Scientist: An arginine stands out on one strand of our target, a bacterial YcfA family protein, and the starting nanobody meets it with aspartates.

The target sequence is MSEDRFMRGNEFIKKIQKLAKKRGISETVNSSRGKGSHVTLYFGERLTIVRNPKDELKTGTLKAMLSQLGITQNDLNDV

The starting binder is QVQLQESGGGLVQAGGSLRLSCAASGNISSFDLMGWYRQAPGKEREFVAAITDDGRTSYADSVKGRFTISRDNAKNTVYLQMNSLKPEDTAVYYCASDQVGYWGQGTQVTVSS

Predicted starting complex, target first:
Amino acid sequence: MSEDRFMRGNEFIKKIQKLAKKRGISETVNSSRGKGSHVTLYFGERLTIVRNPKDELKTGTLKAMLSQLGITQNDLNDV
Amino acid sequence: QVQLQESGGGLVQAGGSLRLSCAASGNISSFDLMGWYRQAPGKEREFVAAITDDGRTSYADSVKGRFTISRDNAKNTVYLQMNSLKPEDTAVYYCASDQVGYWGQGTQVTVSS
Repeated sequence: MSEDRFMRGNEFIKKIQKLAKKRGISETVNSSRGKGSHVTLYFGERLTIVRNPKDELKTGTLKAMLSQLGITQNDLNDV
Repeated sequence: QVQLQESGGGLVQAGGSLRLSCAASGNISSFDLMGWYRQAPGKEREFVAAITDDGRTSYADSVKGRFTISRDNAKNTVYLQMNSLKPEDTAVYYCASDQVGYWGQGTQVTVSS
């Protein structure tokens, strides 16, 4: 049945990488230096931050990250 | 805890300019991403621009080339310079910190034709 669990930051990164490949656009992951465990994720000319990639993303955080990258929940669901 | 206060909105003719400010209380330099969002009546809140703590920027397609986001960490302030304004830019503009859900009260921008 449905697997209703929160997506983790690492899972989000992997899905964005797949989406970038599917769309033929650039994608880069940069680890922040000296700033703990956050990651800067570039998607074309857009970017977002993934804090603590092992942690679950709250719904509001996920919505903000999608908006920053200019993509929808459906875009993530297709990868 | 962070508190955000937007200012600088107003009424402006199409083609005009405005500069928005977002004053932050707390240690804004510890946040990795600060940004601006906007919401027009009857529409969803939408992303406008973001800036990282080290100055990298990202813009929505609709404002790229017309809007410039910047930050002054010494003043705990983020700015949005809005040039070549269009009626479609009419909205309440909100400053936000990354991922933690802090929002300001908003400042109204109205662009008349």

Colleague: That is the target's R51, numbering sequentially along each chain rather than by an antibody scheme. The site also includes strand residues H38, Y42 and R46 to I49, and helix residues T61, A64, M65 and Q68. Every structure and change in binding here is predicted, not measured. Substitutions are always in the binder, and the residues they contact are the target's. Each variant is compared with the template, the best design so far.

Scientist: Take D to W at position 32 and S to W at position 58. In CDR1, D32 hydrogen-bonds to H38 and pairs with R51. In CDR2, S58 lies against R46 and L47 and bonds to the L47 backbone. For predicted binding, a help, a hindrance, or neither?

Colleague: A large hindrance. The model cannot place the binder reliably. Tryptophan may be too bulky where a small serine meets the strand, though either substitution could be responsible.

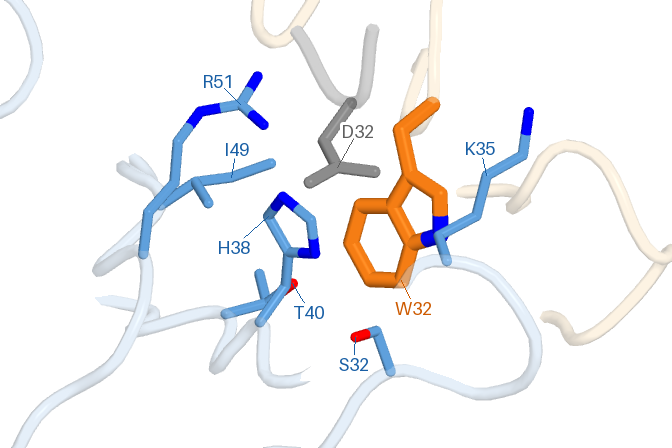
D to W at position 32 near target H38, I49 and R51, with the old side chain gray, the new one orange and target residues blue. The close-ups each come from a single predicted structure, whose polar contacts are dashed; the description keeps to bonds found in a majority of the models.

Scientist: Consider Y to D at position 59 and Q to V at position 99. Y59 bonds to R46 through its backbone, while Q99, in CDR3, bonds to the I49 backbone and rests on T61. Is the binder predicted to attach better?

Colleague: No, far less well. V99 touches I49, T61, A64 and M65 but has no polar group to replace the hydrogen bond, and D59 only grazes R46. Greasy contact apparently cannot repay those losses.

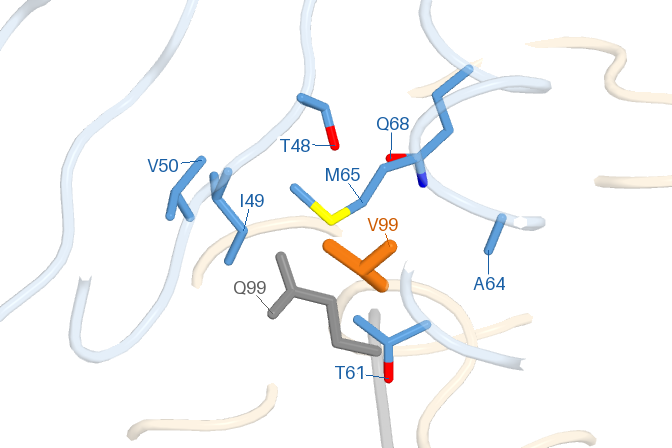
Q to V at position 99, near target I49, T61, A64 and M65.

Scientist: D to K at position 32 and Q to R at position 99 replace the partners of R51 and the I49 backbone. Can this variant out-bind the template in the model?

Colleague: No, it falls far short, with no dependable placement. Both new side chains are positive, so repulsion from R51 is plausible.

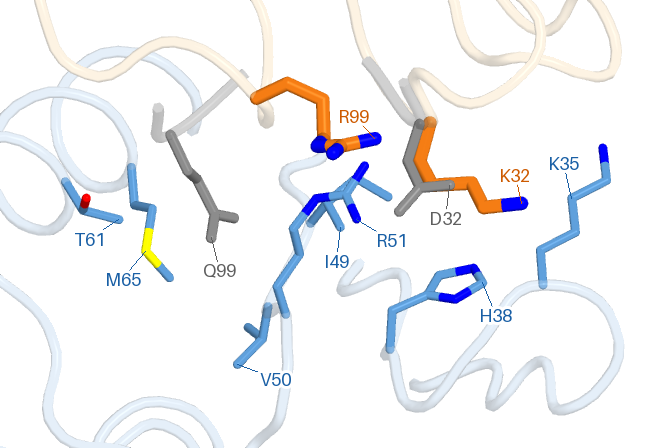
D to K at position 32 and Q to R at position 99, near target H38, I49 and R51.

Scientist: Now L to K at position 33, R to N at position 56 and Y to V at position 59. L33 covers L47 and I49, R56 leans on and bonds to Y42, and Y59 holds R46. Is binding predicted to be enhanced?

Colleague: No, greatly reduced, and the arrangement is uncertain. A charge on that hydrophobic patch is probably costly, but I cannot separate the three effects.

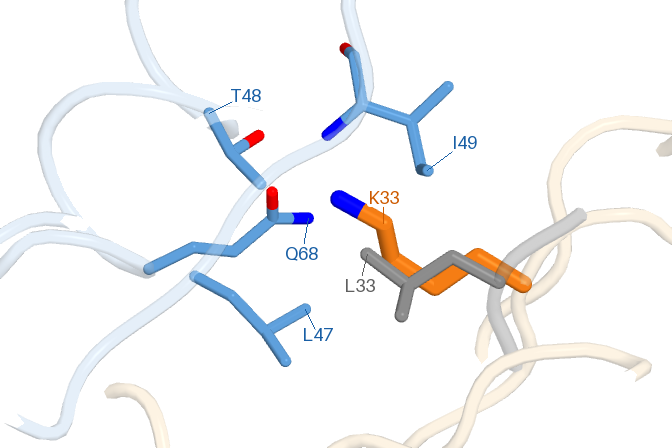
L to K at position 33, laid onto the earlier design's pose, near target L47 and I49.

Scientist: What is the predicted verdict on D to E at position 32, T to I at position 57 and Q to N at position 99? D32 engages H38 and R51, T57 brushes L47, and Q99 reaches I49 and T61.

Colleague: A hindrance. N99 keeps the I49 backbone bond and adds one to T48, while I57 hardly reaches E45. E32 retains H38 but loses the R51 salt bridge. The binder's D53 also releases K35, and S58 loses its bond to L47, so the losses may outweigh the gain.

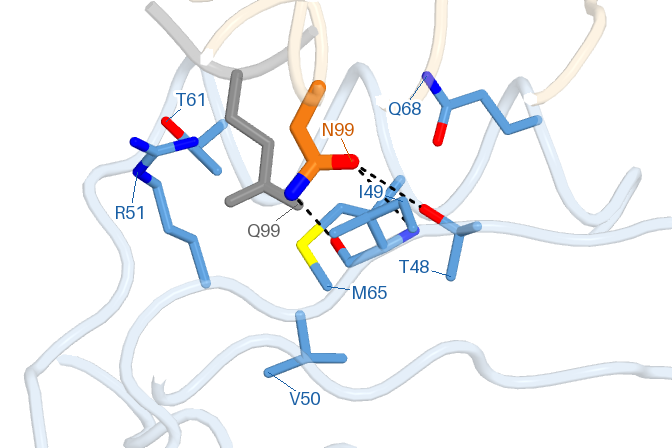
Q to N at position 99, near target T48, I49 and T61.

Scientist: F31 has no lasting contact, and R56 sits against Y42. After F to V at position 31 and R to Y at position 56, is attachment expected to improve?

Colleague: No, it is far poorer, with no trustworthy complex. A rigid ring may fit beside Y42 less easily than flexible arginine, or F31 may support its own loop.

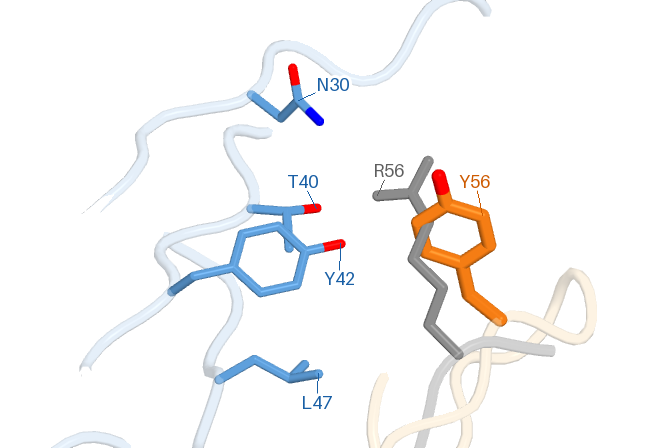
R to Y at position 56, near target T40, Y42 and L47.

Scientist: Take D to N at position 98 and Q to N at position 99. D98 pairs with R51, and Q99 bonds to the I49 backbone. Can this variant beat the template's predicted binding?

Colleague: Yes, it can, and it becomes the template. N98 gives up the salt bridge and settles against I49. N99 bonds to T48, Q68 and the I49 backbone while touching T61 and M65. The shorter amide seems to suit this space between strand and helix, even though the binder's D53 and R56 lose polar links to K35 and Y42. The two substitutions share the credit.

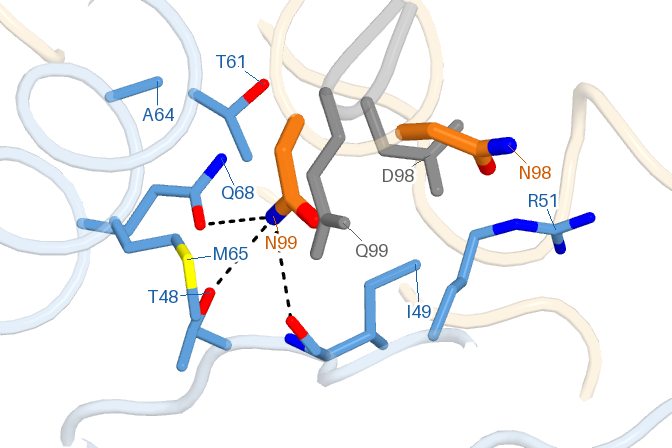
Q to N at position 99 and D to N at position 98, near target T48, I49, R51 and Q68.

Scientist: In this template R56 only skims Y42 and L47, while N99 makes those hydrogen bonds. Do R to L at position 56 and N to I at position 99 enhance modelled binding?

Colleague: No, they reduce it sharply. L56 rests on Y42, but I99 shifts to R51 and abandons the polar network, and the binder's D61 loses its salt bridge to R46. As with valine, position 99 seems to miss its hydrogen bonding.

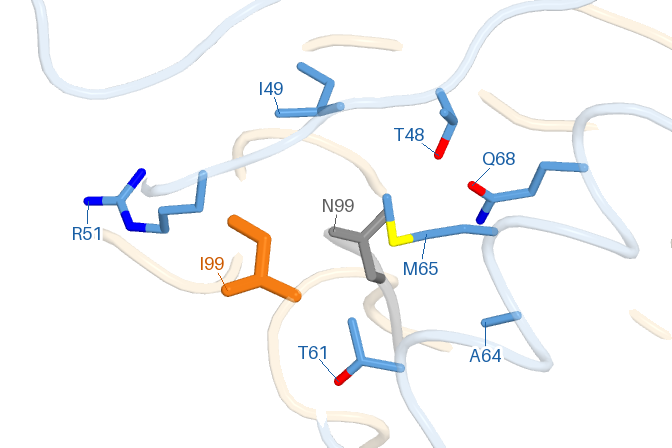
N to I at position 99, near target T48, I49, R51 and Q68.

Scientist: S58 and Y59 hold the strand at R46 and L47. Are S to R at position 58 and Y to F at position 59 a predicted help or hindrance?

Colleague: A large hindrance, and no convincing pose emerges. Phenylalanine could still make a backbone bond, so I suspect the long, positive arginine beside the target's R46.

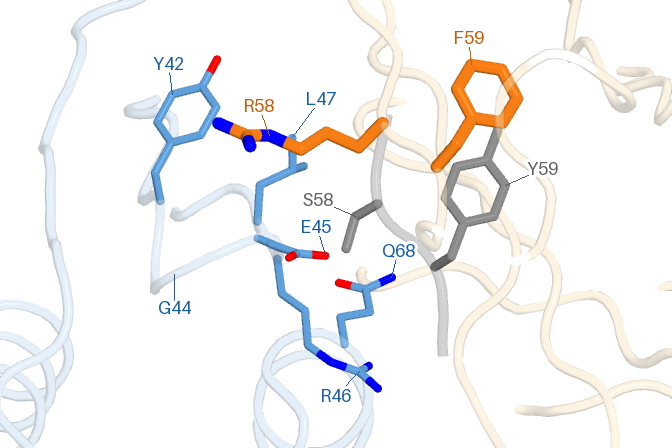
S to R at position 58 and Y to F at position 59, near target E45, R46 and L47.

Scientist: Consider N to H at position 99 and G to D at position 101. N99 links T48, I49 and Q68, and G101 has no stable partner. Does the modelled binder attach better?

Colleague: Yes, it attaches better, and both carry forward. H99 keeps the I49 backbone bond and lies against I49, T61 and M65, though the bonds to T48 and Q68 are absent here. Its ring may usefully combine hydrogen bonding with a broad packing surface. D101 makes no persistent contact in this structure, so its share is unclear.

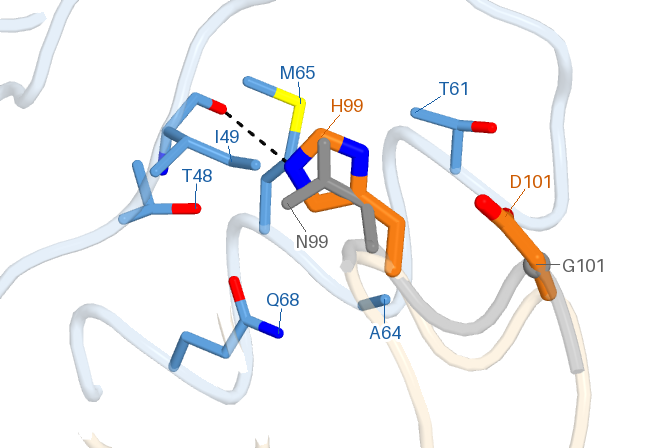
N to H at position 99 and G to D at position 101, near target I49, T61 and M65.

Scientist: D32 now engages just H38, and D54 stays clear of the target. With D to F at position 32 and D to G at position 54, can the variant out-bind the template in prediction?

Colleague: No, it ties, so the template stays. F32 spreads over H38, I49 and R51, and G54 touches nothing consistently. The added packing may simply offset the lost hydrogen bond to H38.

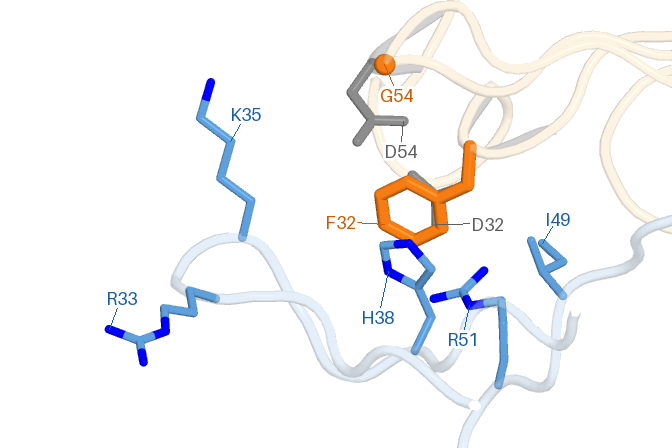
D to F at position 32 and D to G at position 54, near target H38, I49 and R51.

Scientist: D53 grazes K35 and H38, while N98 rests on I49 and bonds to Q68 through its backbone. Do D to N at position 53 and N to K at position 98 enhance predicted binding?

Colleague: No, they reduce it greatly. N53 loses touch. K98 preserves both contacts but brings a positive charge close to R51, and that repulsion is the likeliest cause.

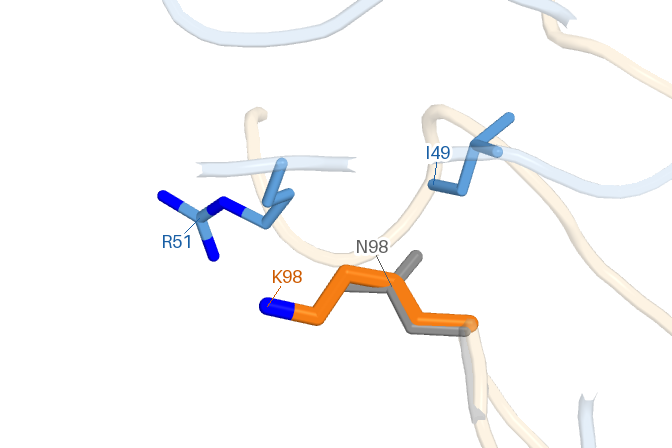
N to K at position 98, near target I49 and R51.

Scientist: What is the predicted verdict on S to D at position 29, D to F at position 32 and V to G at position 100? The S29 backbone bonds to R51, D32 bonds to H38, and V100 brushes A64.

Colleague: A help, and this is the new template. F32 covers G36, H38, I49 and R51, while D29 and G100 have no regular partners. Since phenylalanine only tied in different company, it cannot take sole credit. This design also shows D101 pairing with R51, and H99 reaching T48 and A64, so CDR3 may sit more favorably.

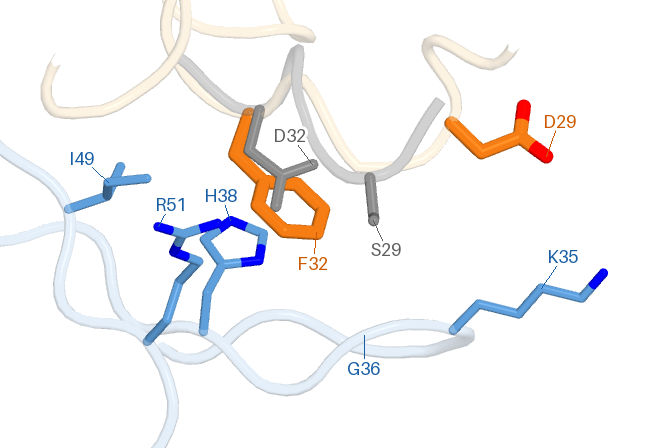
D to F at position 32 and S to D at position 29, near target G36, H38, I49 and R51.

Scientist: S58 bonds to the L47 backbone, and H99 bonds to T48 and I49. After S to Y at position 58 and H to M at position 99, is attachment predicted to be better?

Colleague: No, much worse, and the binder's position is unresolved. Tyrosine probably crowds the strand, and methionine cannot reproduce histidine's hydrogen bonds.

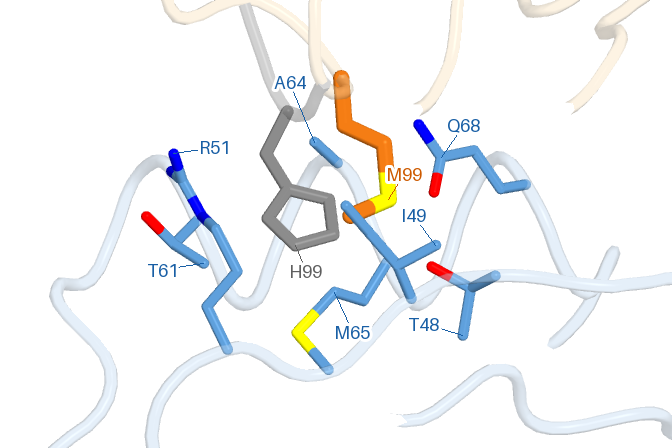
H to M at position 99, laid onto the earlier design's pose, near target T48, I49 and M65.

Scientist: Take T to F at position 57, Y to D at position 59 and H to S at position 99. T57 skims E45 and L47, Y59 bonds to R46, and H99 spans strand and helix. Can this out-bind the template in the model?

Colleague: No, it falls short. F57 stays peripheral, D59 loses the R46 bond, and the binder's S58 lets go of L47. S99 keeps the I49 backbone bond but nestles only against M65, suggesting that it is too small to fill the space.

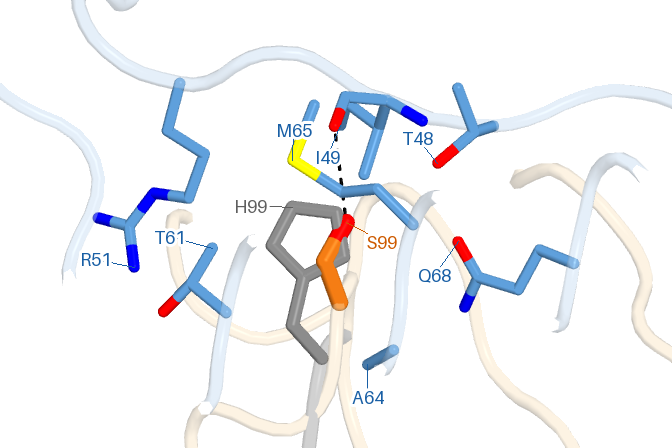
H to S at position 99, near target I49, T61 and M65.

Scientist: S58 holds L47, and D101 pairs with R51. Do S to P at position 58 and D to S at position 101 enhance computed binding?

Colleague: No, they reduce it heavily, leaving no credible pose. Proline lacks both a hydroxyl and a backbone NH and may distort the binder's strand, while serine cannot form the salt bridge.

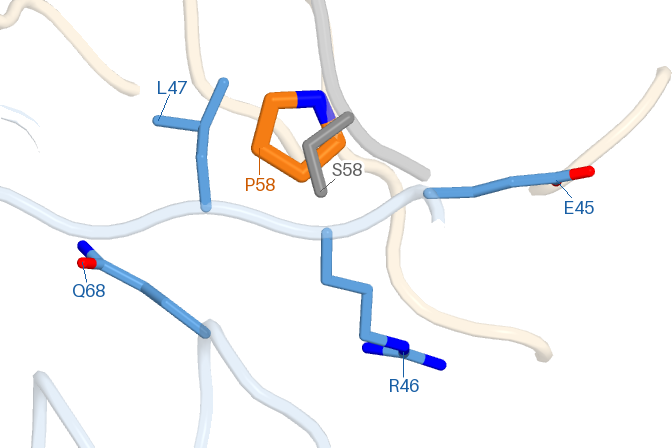
S to P at position 58, near target R46 and L47.

Scientist: L33 rests on I49, and S58 on R46 and L47. Are L to M at position 33 and S to H at position 58 expected to help, hinder, or neither?

Colleague: They hinder greatly, and the model settles on no clear complex. Methionine is a mild change, so crowding at position 58 is the stronger suspect.

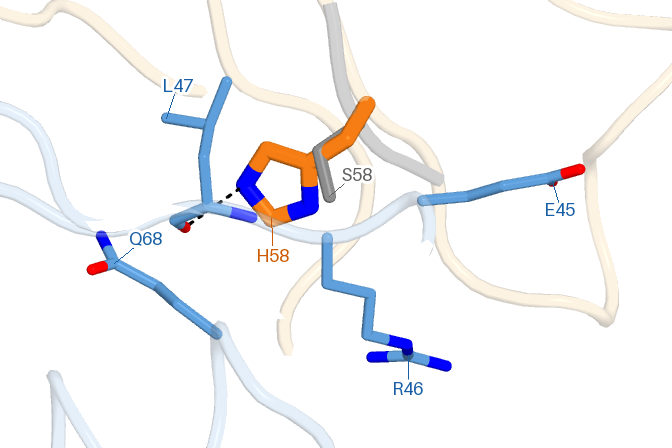
S to H at position 58, near target E45, R46 and L47.

Scientist: Consider T to R at position 57, Y to I at position 59 and D to E at position 101. T57 is marginal, Y59 bonds to R46, and D101 pairs with R51. Does the binder attach better in the prediction?

Colleague: No, less well. R57 remains marginal and I59 keeps the backbone bond. E101 loses R51, however, and the binder's D61 loses R46. Keeping a negative charge seems insufficient if it no longer meets its partner.

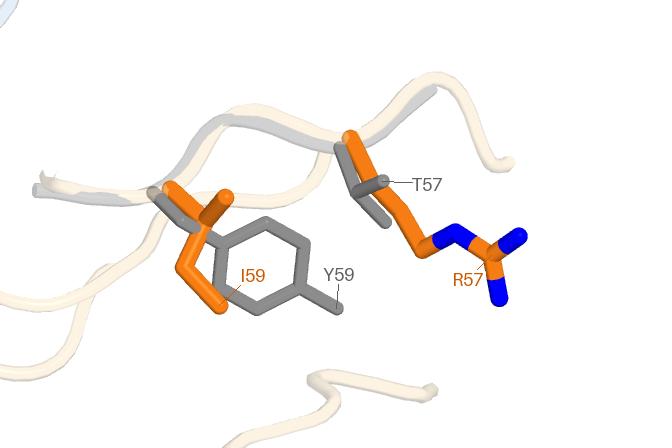
Y to I at position 59 and T to R at position 57, with no target residue close enough to be drawn.

Scientist: F32 covers G36, H38, I49 and R51, and D101 pairs with R51. Can F to Y at position 32 with D to F at position 101 beat the template's predicted binding?

Colleague: No, it falls far short. Y32 bonds to the K35 backbone and keeps H38 but leaves I49 and R51, and F101 finds no partner. Losing both the ring contact and the salt bridge at R51 probably explains much of the drop.

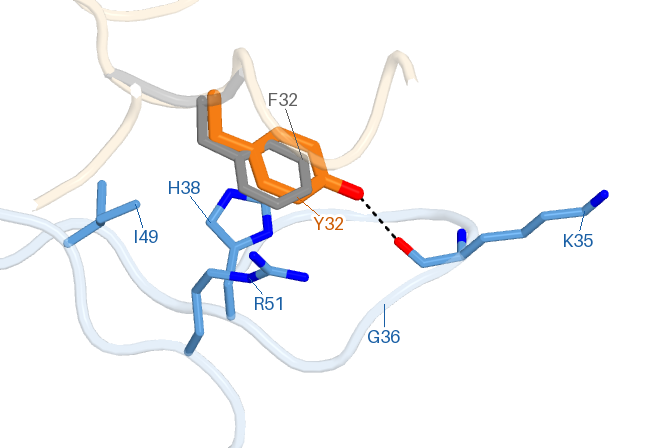
F to Y at position 32, near target K35, H38, I49 and R51.

Scientist: Which design is best overall?

Colleague: The one carrying D29, F32, N98, H99, G100 and D101. It is predicted to bind far better than the start, and its interface is modelled with confidence.

Its sequence is QVQLQESGGGLVQAGGSLRLSCAASGNIDSFFLMGWYRQAPGKEREFVAAITDDGRTSYADSVKGRFTISRDNAKNTVYLQMNSLKPEDTAVYYCASNHGDYWGQGTQVTVSS

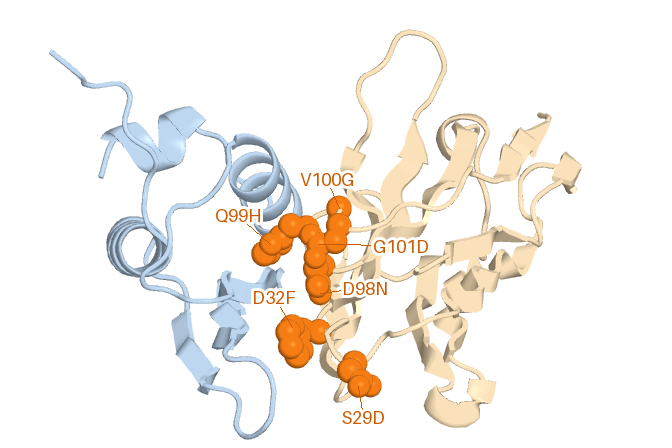
The whole final complex, with the target pale blue, the binder pale orange and side chains that differ from the start as orange spheres.

Scientist: So what does this target want from a binder?

Colleague: The predictions favor a polar side chain with some bulk at position 99, ideally histidine among those tried, bonding to the I49 backbone and reaching the helix. Around I49 and R51 they favor phenylalanine at 32, leucine at 33, neutral asparagine at 98 and aspartate at 101.

Along the strand they favor a small serine at 58 against L47, with the binder's R56 on Y42 and Y59 bonded to R46. In the binder's framework, Y37 and F47 meet the helix at Q68, while D61 and K64 pair with R46 and E45, though these were never varied.

They disfavor positive charge near R51, bulk or proline at 58, and nonpolar side chains at 99. Because substitutions always come in groups here, each preference is an inference.